The target was a tail fiber assembly protein from Escherichia coli: MTTRKGQRQNSLPHHGILEREAWVTDTERQQAEELEVARQQRKERVDQAMKSIDLINLKLRAGRSLTPEETAKLNAVLDYIDELNALDISTEPEISWPETPPEME

The starting binder was a nanobody, numbered sequentially along its chain: QVQLVESGGGLVQAGGSLRLSCAASGLTSDYDAMGWFRQAPGKEREFVAAISRRGSTDYADSVKGRFTISRDNSKNTQYLQMNSLKPEDTAVYYCAALARLPGSSLGLEVYWGQGTQVTVSS

In silico complex, binder last:
Amino acid sequence: MTTRKGQRQNSLPHHGILEREAWVTDTERQQAEELEVARQQRKERVDQAMKSIDLINLKLRAGRSLTPEETAKLNAVLDYIDELNALDISTEPEISWPETPPEME
Amino acid sequence: QVQLVESGGGLVQAGGSLRLSCAASGLTSDYDAMGWFRQAPGKEREFVAAISRRGSTDYADSVKGRFTISRDNSKNTQYLQMNSLKPEDTAVYYCAALARLPGSSLGLEVYWGQGTQVTVSS
Repeated sequence: MTTRKGQRQNSLPHHGILEREAWVTDTERQQAEELEVARQQRKERVDQAMKSIDLINLKLRAGRSLTPEETAKLNAVLDYIDELNALDISTEPEISWPETPPEME
Repeated sequence: QVQLVESGGGLVQAGGSLRLSCAASGLTSDYDAMGWFRQAPGKEREFVAAISRRGSTDYADSVKGRFTISRDNSKNTQYLQMNSLKPEDTAVYYCAALARLPGSSLGLEVYWGQGTQVTVSS
């Protein structure tokens, strides 16, 4: 009736080269999956922010001076992107994503 | 090779209409925003209108209510409908397109057409 305590047949040397590549602890696998989700979420937020200023970018690169309103929007969106890229997503179990600025709509 | 091909310019009487087209081509082109700029003799090039891939638009104050920009994303083509034309709209009109470099969300380039003459006679 007594089950083995996850002992000793489970501790056989499964650490051979072939078997080691197949083994990742549940905690390590979960952490890797969470990091990949977080990287994708950051990428999506940055992409949305960049798209929100596409018209301003066209005008700016075409040599037009921006209005004060356009400059304020550009700066707010660039600050938000800087905040996103500064997050330490590798060690946090939950990420506090910055609020989108109201200038993005 | 990225190319912008403009058409639809010409001579028109004041109060008339013209429709400009700009077709964009290139194997790797992916235009995020497109627009029109114009340059009259003796003046600096000025913004006329722009449209994003999502359809958001912006217009210079001098053309609001008279010009309408649109785009067909399936053809990578933009259009400028110009109504109630005035002699002061006489200029060379340039198509412009903003595109992202492949694999980069931050790499951007602006591409220009050759320009098309619009002349509005009184």

The site was a largely helical stretch of the target, where nonpolar V46, M50, L55, L58 and A62 lay among charged residues such as D47, K51, D54, K59 and R61. All structures and changes in binding described here were computed, not measured.

The first mutant changed the binder's S to T at position 52, L to V at 98 and R to K at 100, which likely made it a far looser binder than the starting design, the first incumbent. S52 had rested against target L55, L98 against D54, N57 and L58, and R100 had formed a salt bridge with D54. The mutant could not be placed reliably, so its contacts were unknown, though shorter side chains at 98 and 100 may have lacked reach.

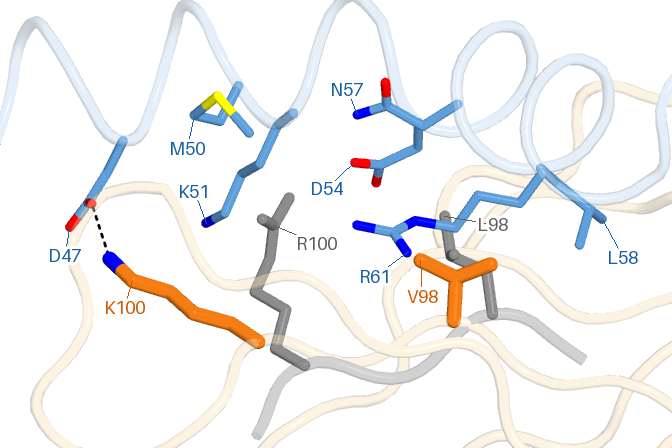
L to V at 98 and R to K at 100 near target D54, N57 and L58, with old side chains gray, new ones orange and target residues blue. Here and below, any dashes link polar atoms that lie close in one sampled model; a bond that most other predictions lack is treated as absent in the text.

Upon changing A to L at position 33, I to V at 51 and L to D at 98, the complex was predicted to form much less readily. No dependable structure emerged. Binder A33 and L98 had both touched target D54 and L58, so leucine may have crowded that spot, and aspartate may have repelled D54.

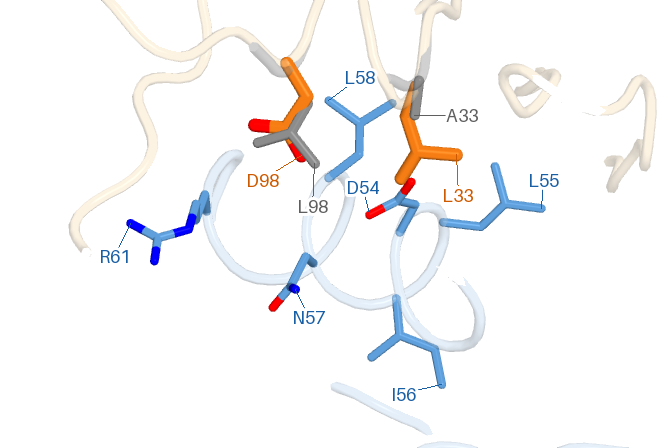
L to D at 98 and A to L at 33, overlaid on the earlier pose beside target D54 and L58.

With L to P at position 98, L to A at 106 and L to V at 108, predicted binding fell sharply and the pose became uncertain. These CDR3 leucines had together covered target M50, D54, N57, L58 and R61, and smaller replacements plausibly left that surface exposed.

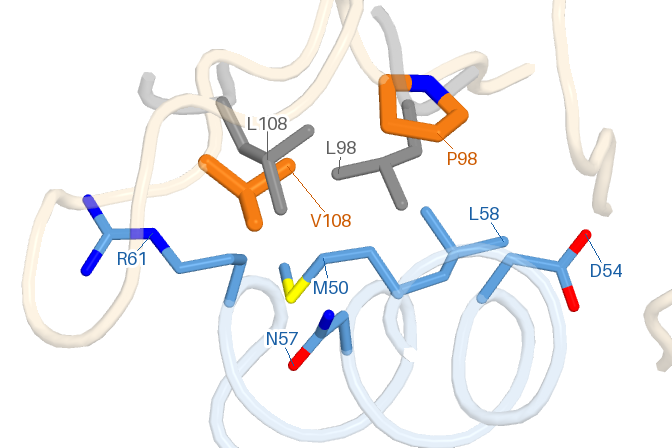
L to V at 108 and L to P at 98 near target N57, L58 and R61.

Changing A to S at position 50, L to R at 98 and V to I at 110 greatly reduced modelled engagement. Binder L98 and V110 had shared target L58. Arginine may have suited that nonpolar contact poorly, but no trustworthy pose was available to confirm it.

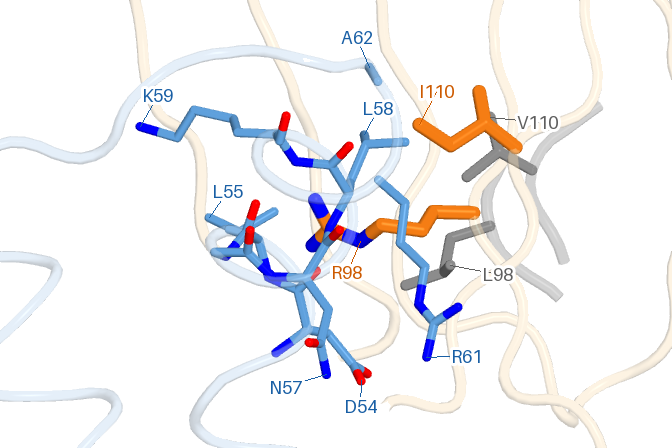
L to R at 98 and V to I at 110, overlaid on the earlier pose near target L58 and R61.

D to N at position 58, on its own, likely made the binder looser. This CDR2 aspartate had paired with target K59 while lying near the like-charged E70. Although the new pose was unresolved, the result suggested that the attraction outweighed the repulsion.

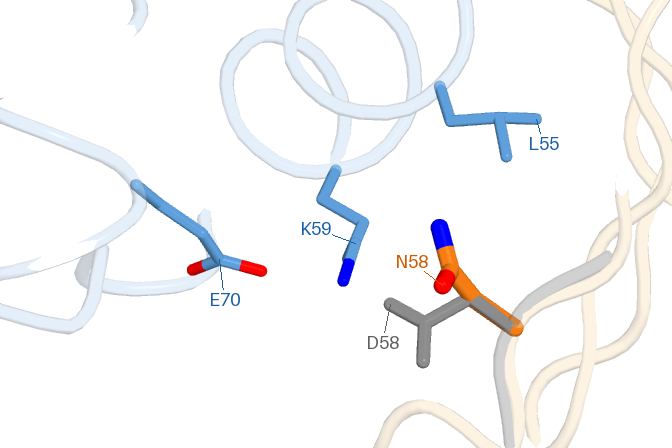
D to N at 58, overlaid on the earlier pose beside target K59 and E70.

When D to N at position 58 was combined with L to S at 108 and V to T at 110, the complex was predicted to form far less readily, with no settled pose. The deeper loss suggested that small polar residues were poor substitutes for the binder's L108 and V110, which had lain against target N57, L58 and R61.

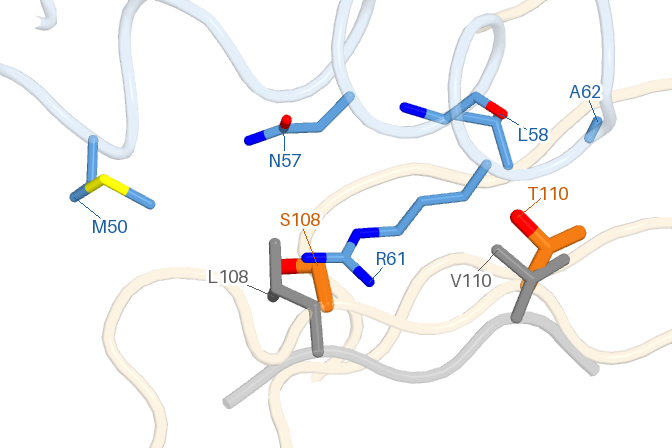
V to T at 110 and L to S at 108, overlaid on the earlier pose near target N57, L58 and R61.

With T to F at position 57, D to E at 58 and S to A at 105, computed binding fell. Binder T57 and S105 had only grazed the target. Glutamate preserved the charge that had paired with target K59, so its extra length or the accompanying changes may have been responsible; the uncertain structure could not distinguish these.

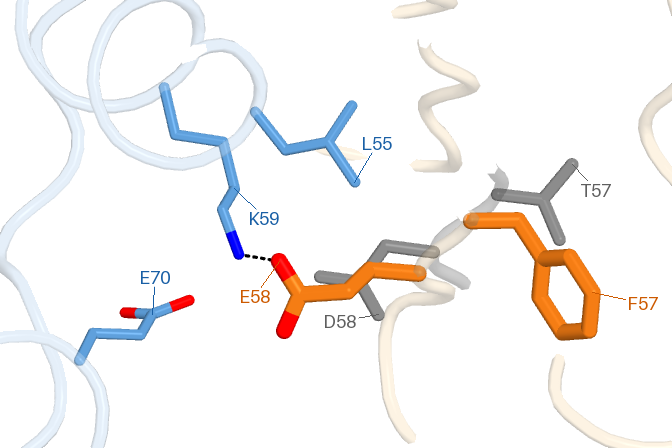
D to E at 58 and T to F at 57 near target L55, K59 and E70.

Changing D to Y at position 32 left predicted engagement about level. In CDR1, an aspartate close to target D54 gave way to a ring lying against K51 and D54. Binder A33 and R53 gained backbone hydrogen bonds to D54, but L108 lost its side-chain contact with R61, perhaps offsetting them. The starting design remained the incumbent.

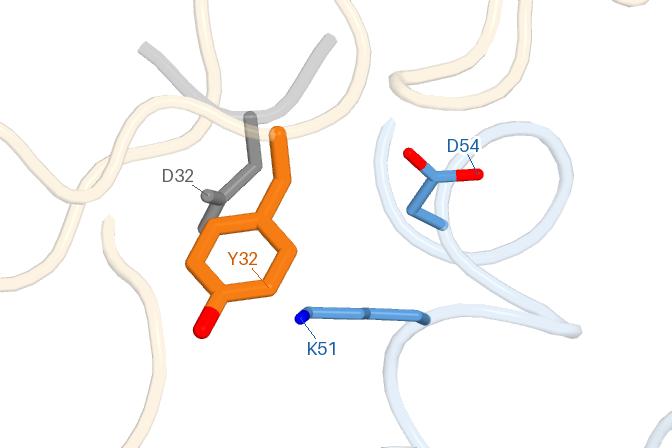
D to Y at 32 beside target K51 and D54.

D to N at position 32, M to V at 34 and S to V at 52 likely made a much looser binder. Removing the charge near target D54 seemed an unlikely cause, since tyrosine had been tolerated. Valine may have fitted poorly where S52 had met target L55, or disturbed the fold at 34, but the complex was too uncertain to tell.

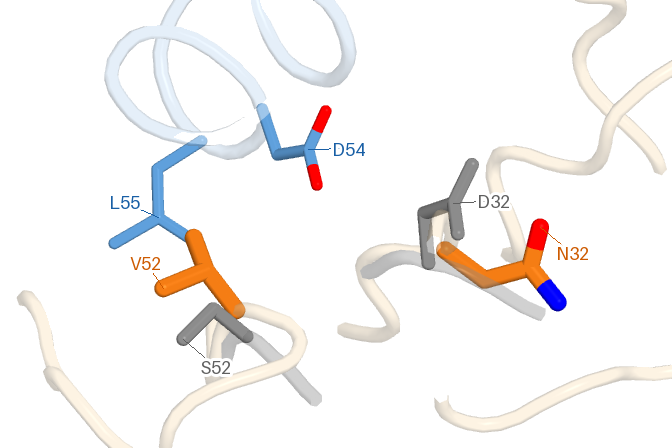
D to N at 32 and S to V at 52, overlaid on the earlier pose near target D54 and L55.

Upon changing L to F at position 108, the complex was predicted to form more readily. Phenylalanine kept the leucine's contacts with target N57 and R61, including the backbone hydrogen bond to R61, and also reached M50, whose flexible, sulfur-containing side chain suits an aromatic partner. Binder R100 gained a salt bridge with D47. This mutant became the incumbent.

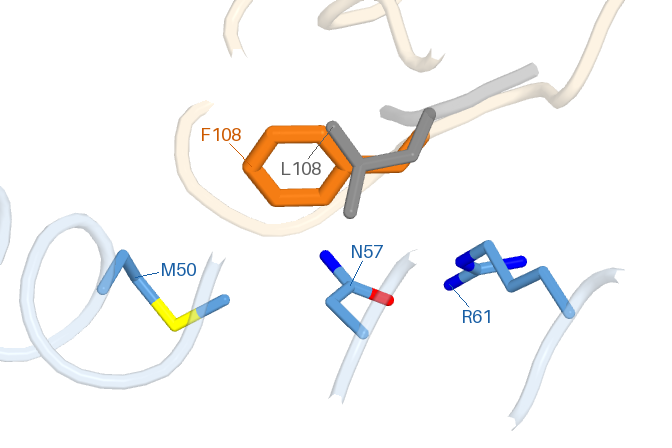
L to F at 108 near target M50, N57 and R61.

With R to T at position 100, L to E at 106 and F to M at 108, predicted binding fell below the incumbent's. The salt bridge from 100 to target D47 disappeared, as did the contacts from 106 to M50 and I81. M108 kept only the backbone bond to R61. Both charge pairing and nonpolar cover were lost, and either could have mattered.

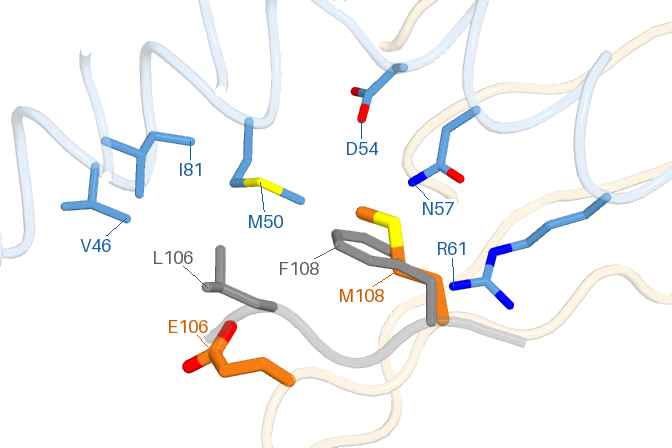
F to M at 108 and L to E at 106 near target M50, R61 and I81.

Changing D to R at position 32, R to E at 54 and L to I at 101 improved modelled engagement. R32 replaced repulsion from target D54 with a salt bridge, while binder E54 paired with target K51, which the old arginine had only brushed. Position 101 made no lasting contact before or after. Better charge matching probably outweighed the new like-charge approaches (R32 to K51, E54 to D54) and the loss of binder A33 and L98 contacts with D54. All three changes were carried forward.

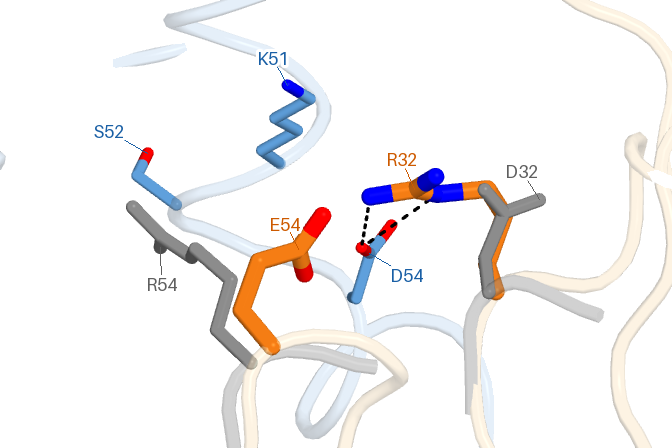
D to R at 32 and R to E at 54 beside target K51 and D54.

S to R at position 52, A to F at 96 and L to E at 98 likely made the binder far looser than the incumbent. No credible pose was found. Bulkier residues may have crowded target L55 and L58, while glutamate put a charge where leucine had met N57 and L58.

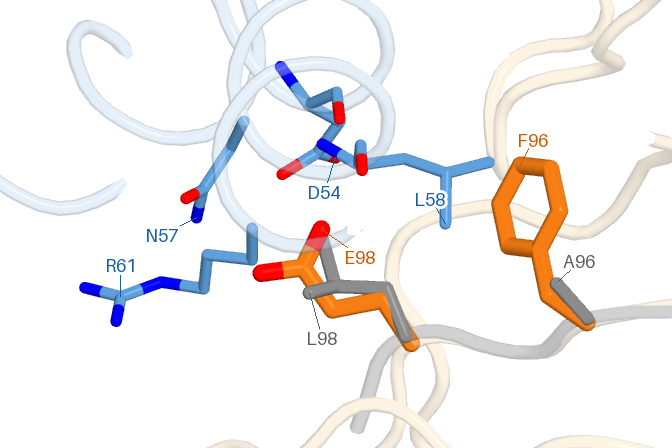
L to E at 98 and A to F at 96, overlaid on the earlier pose near target N57 and L58.

Upon changing R to Y at position 53, S to L at 105 and L to T at 106, the complex was predicted to form more readily. Unlike the serine, L105 settled against target K43 and V46, plausibly extending the nonpolar interface. T106 still touched M50, and position 53 remained without a stable contact. Binder R32 added a salt bridge with D47, and A33 and L98 regained D54. No change could be credited alone, and all passed into the new incumbent.

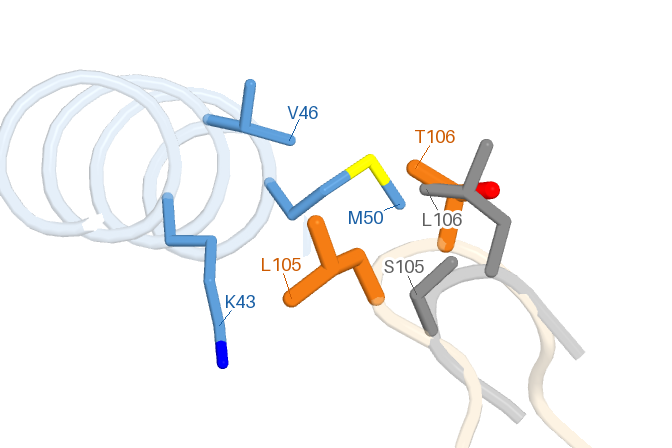
L to T at 106 and S to L at 105 near target K43, V46 and M50.

With A to V at position 50, S to R at 52 and E to D at 54, computed binding fell. The binder's new aspartate paired with target K51, but R52 lay against K51 instead of L55, and A33 lost target D54 and L58. The larger residues at 50 and 52 may have displaced the binder.

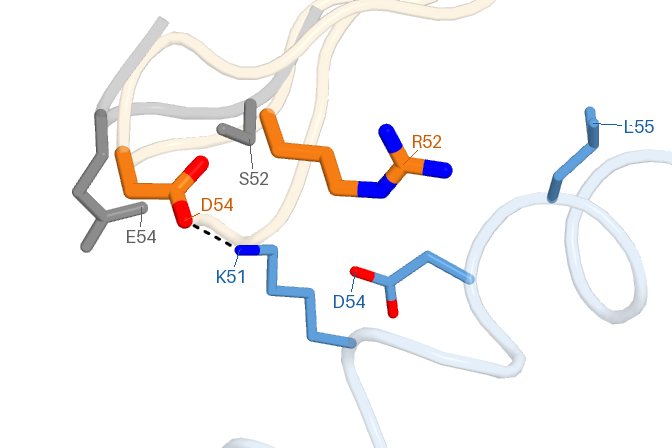
S to R at 52 and E to D at 54 near target K51, D54 and L55, with the old binder overlaid on the new pose.

Changing R to V at position 32, S to N at 52 and L to F at 98 greatly reduced predicted engagement. N52 still met target L55, and F98 spread onto M50 and R61. However, the salt bridges from 32 to D47 and D54 vanished, binder L105 lost V46, and T106 lost M50. The ring's broader contact apparently could not compensate.

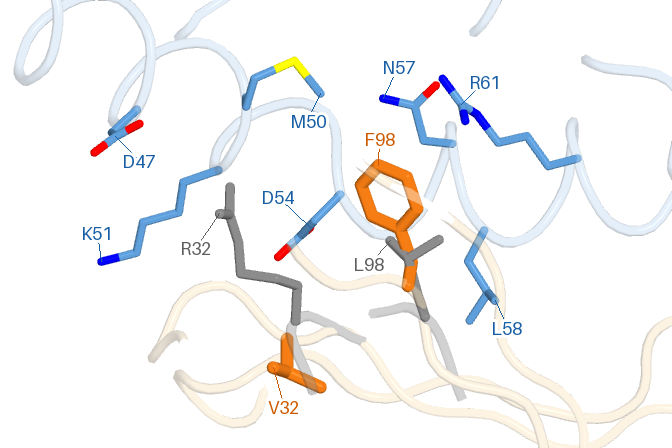
L to F at 98 and R to V at 32 near target D47, M50, D54 and L58.

The best design, predicted to bind far better than the start and modelled with a confident interface, carried R32, Y53, E54, I101, L105, T106 and F108: QVQLVESGGGLVQAGGSLRLSCAASGLTSDYRAMGWFRQAPGKEREFVAAISYEGSTDYADSVKGRFTISRDNSKNTQYLQMNSLKPEDTAVYYCAALARIPGSLTGFEVYWGQGTQVTVSS

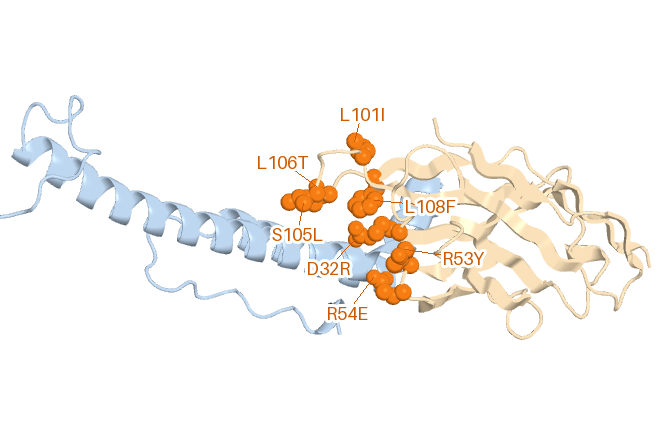
The final complex, with the target pale blue, the binder pale orange and side chains differing from the start as orange spheres.

The predictions favored a binder that covered this target's nonpolar surface and matched the charges around it. Arginines at binder position 32 (facing D47 and D54) and 100 (facing D47) served the acidic side, and aspartate at 58 served K59. Binder E54 was less clearly useful, as its pairing with K51 did not persist. L105 covered K43 and V46, T106 and F108 covered M50, and L98 and V110 covered L58, with framework F37, F47 and W112 meeting K59, A62 and R64.

Among the changes tested alone, the predictions favored an aromatic ring at 108 and argued against neutralizing 58. They also supported keeping small residues at 33 and 52 and leucine at 98, and avoiding small polar residues at 108 and 110. Every mutant altered in those ways fared worse, although each carried other changes too.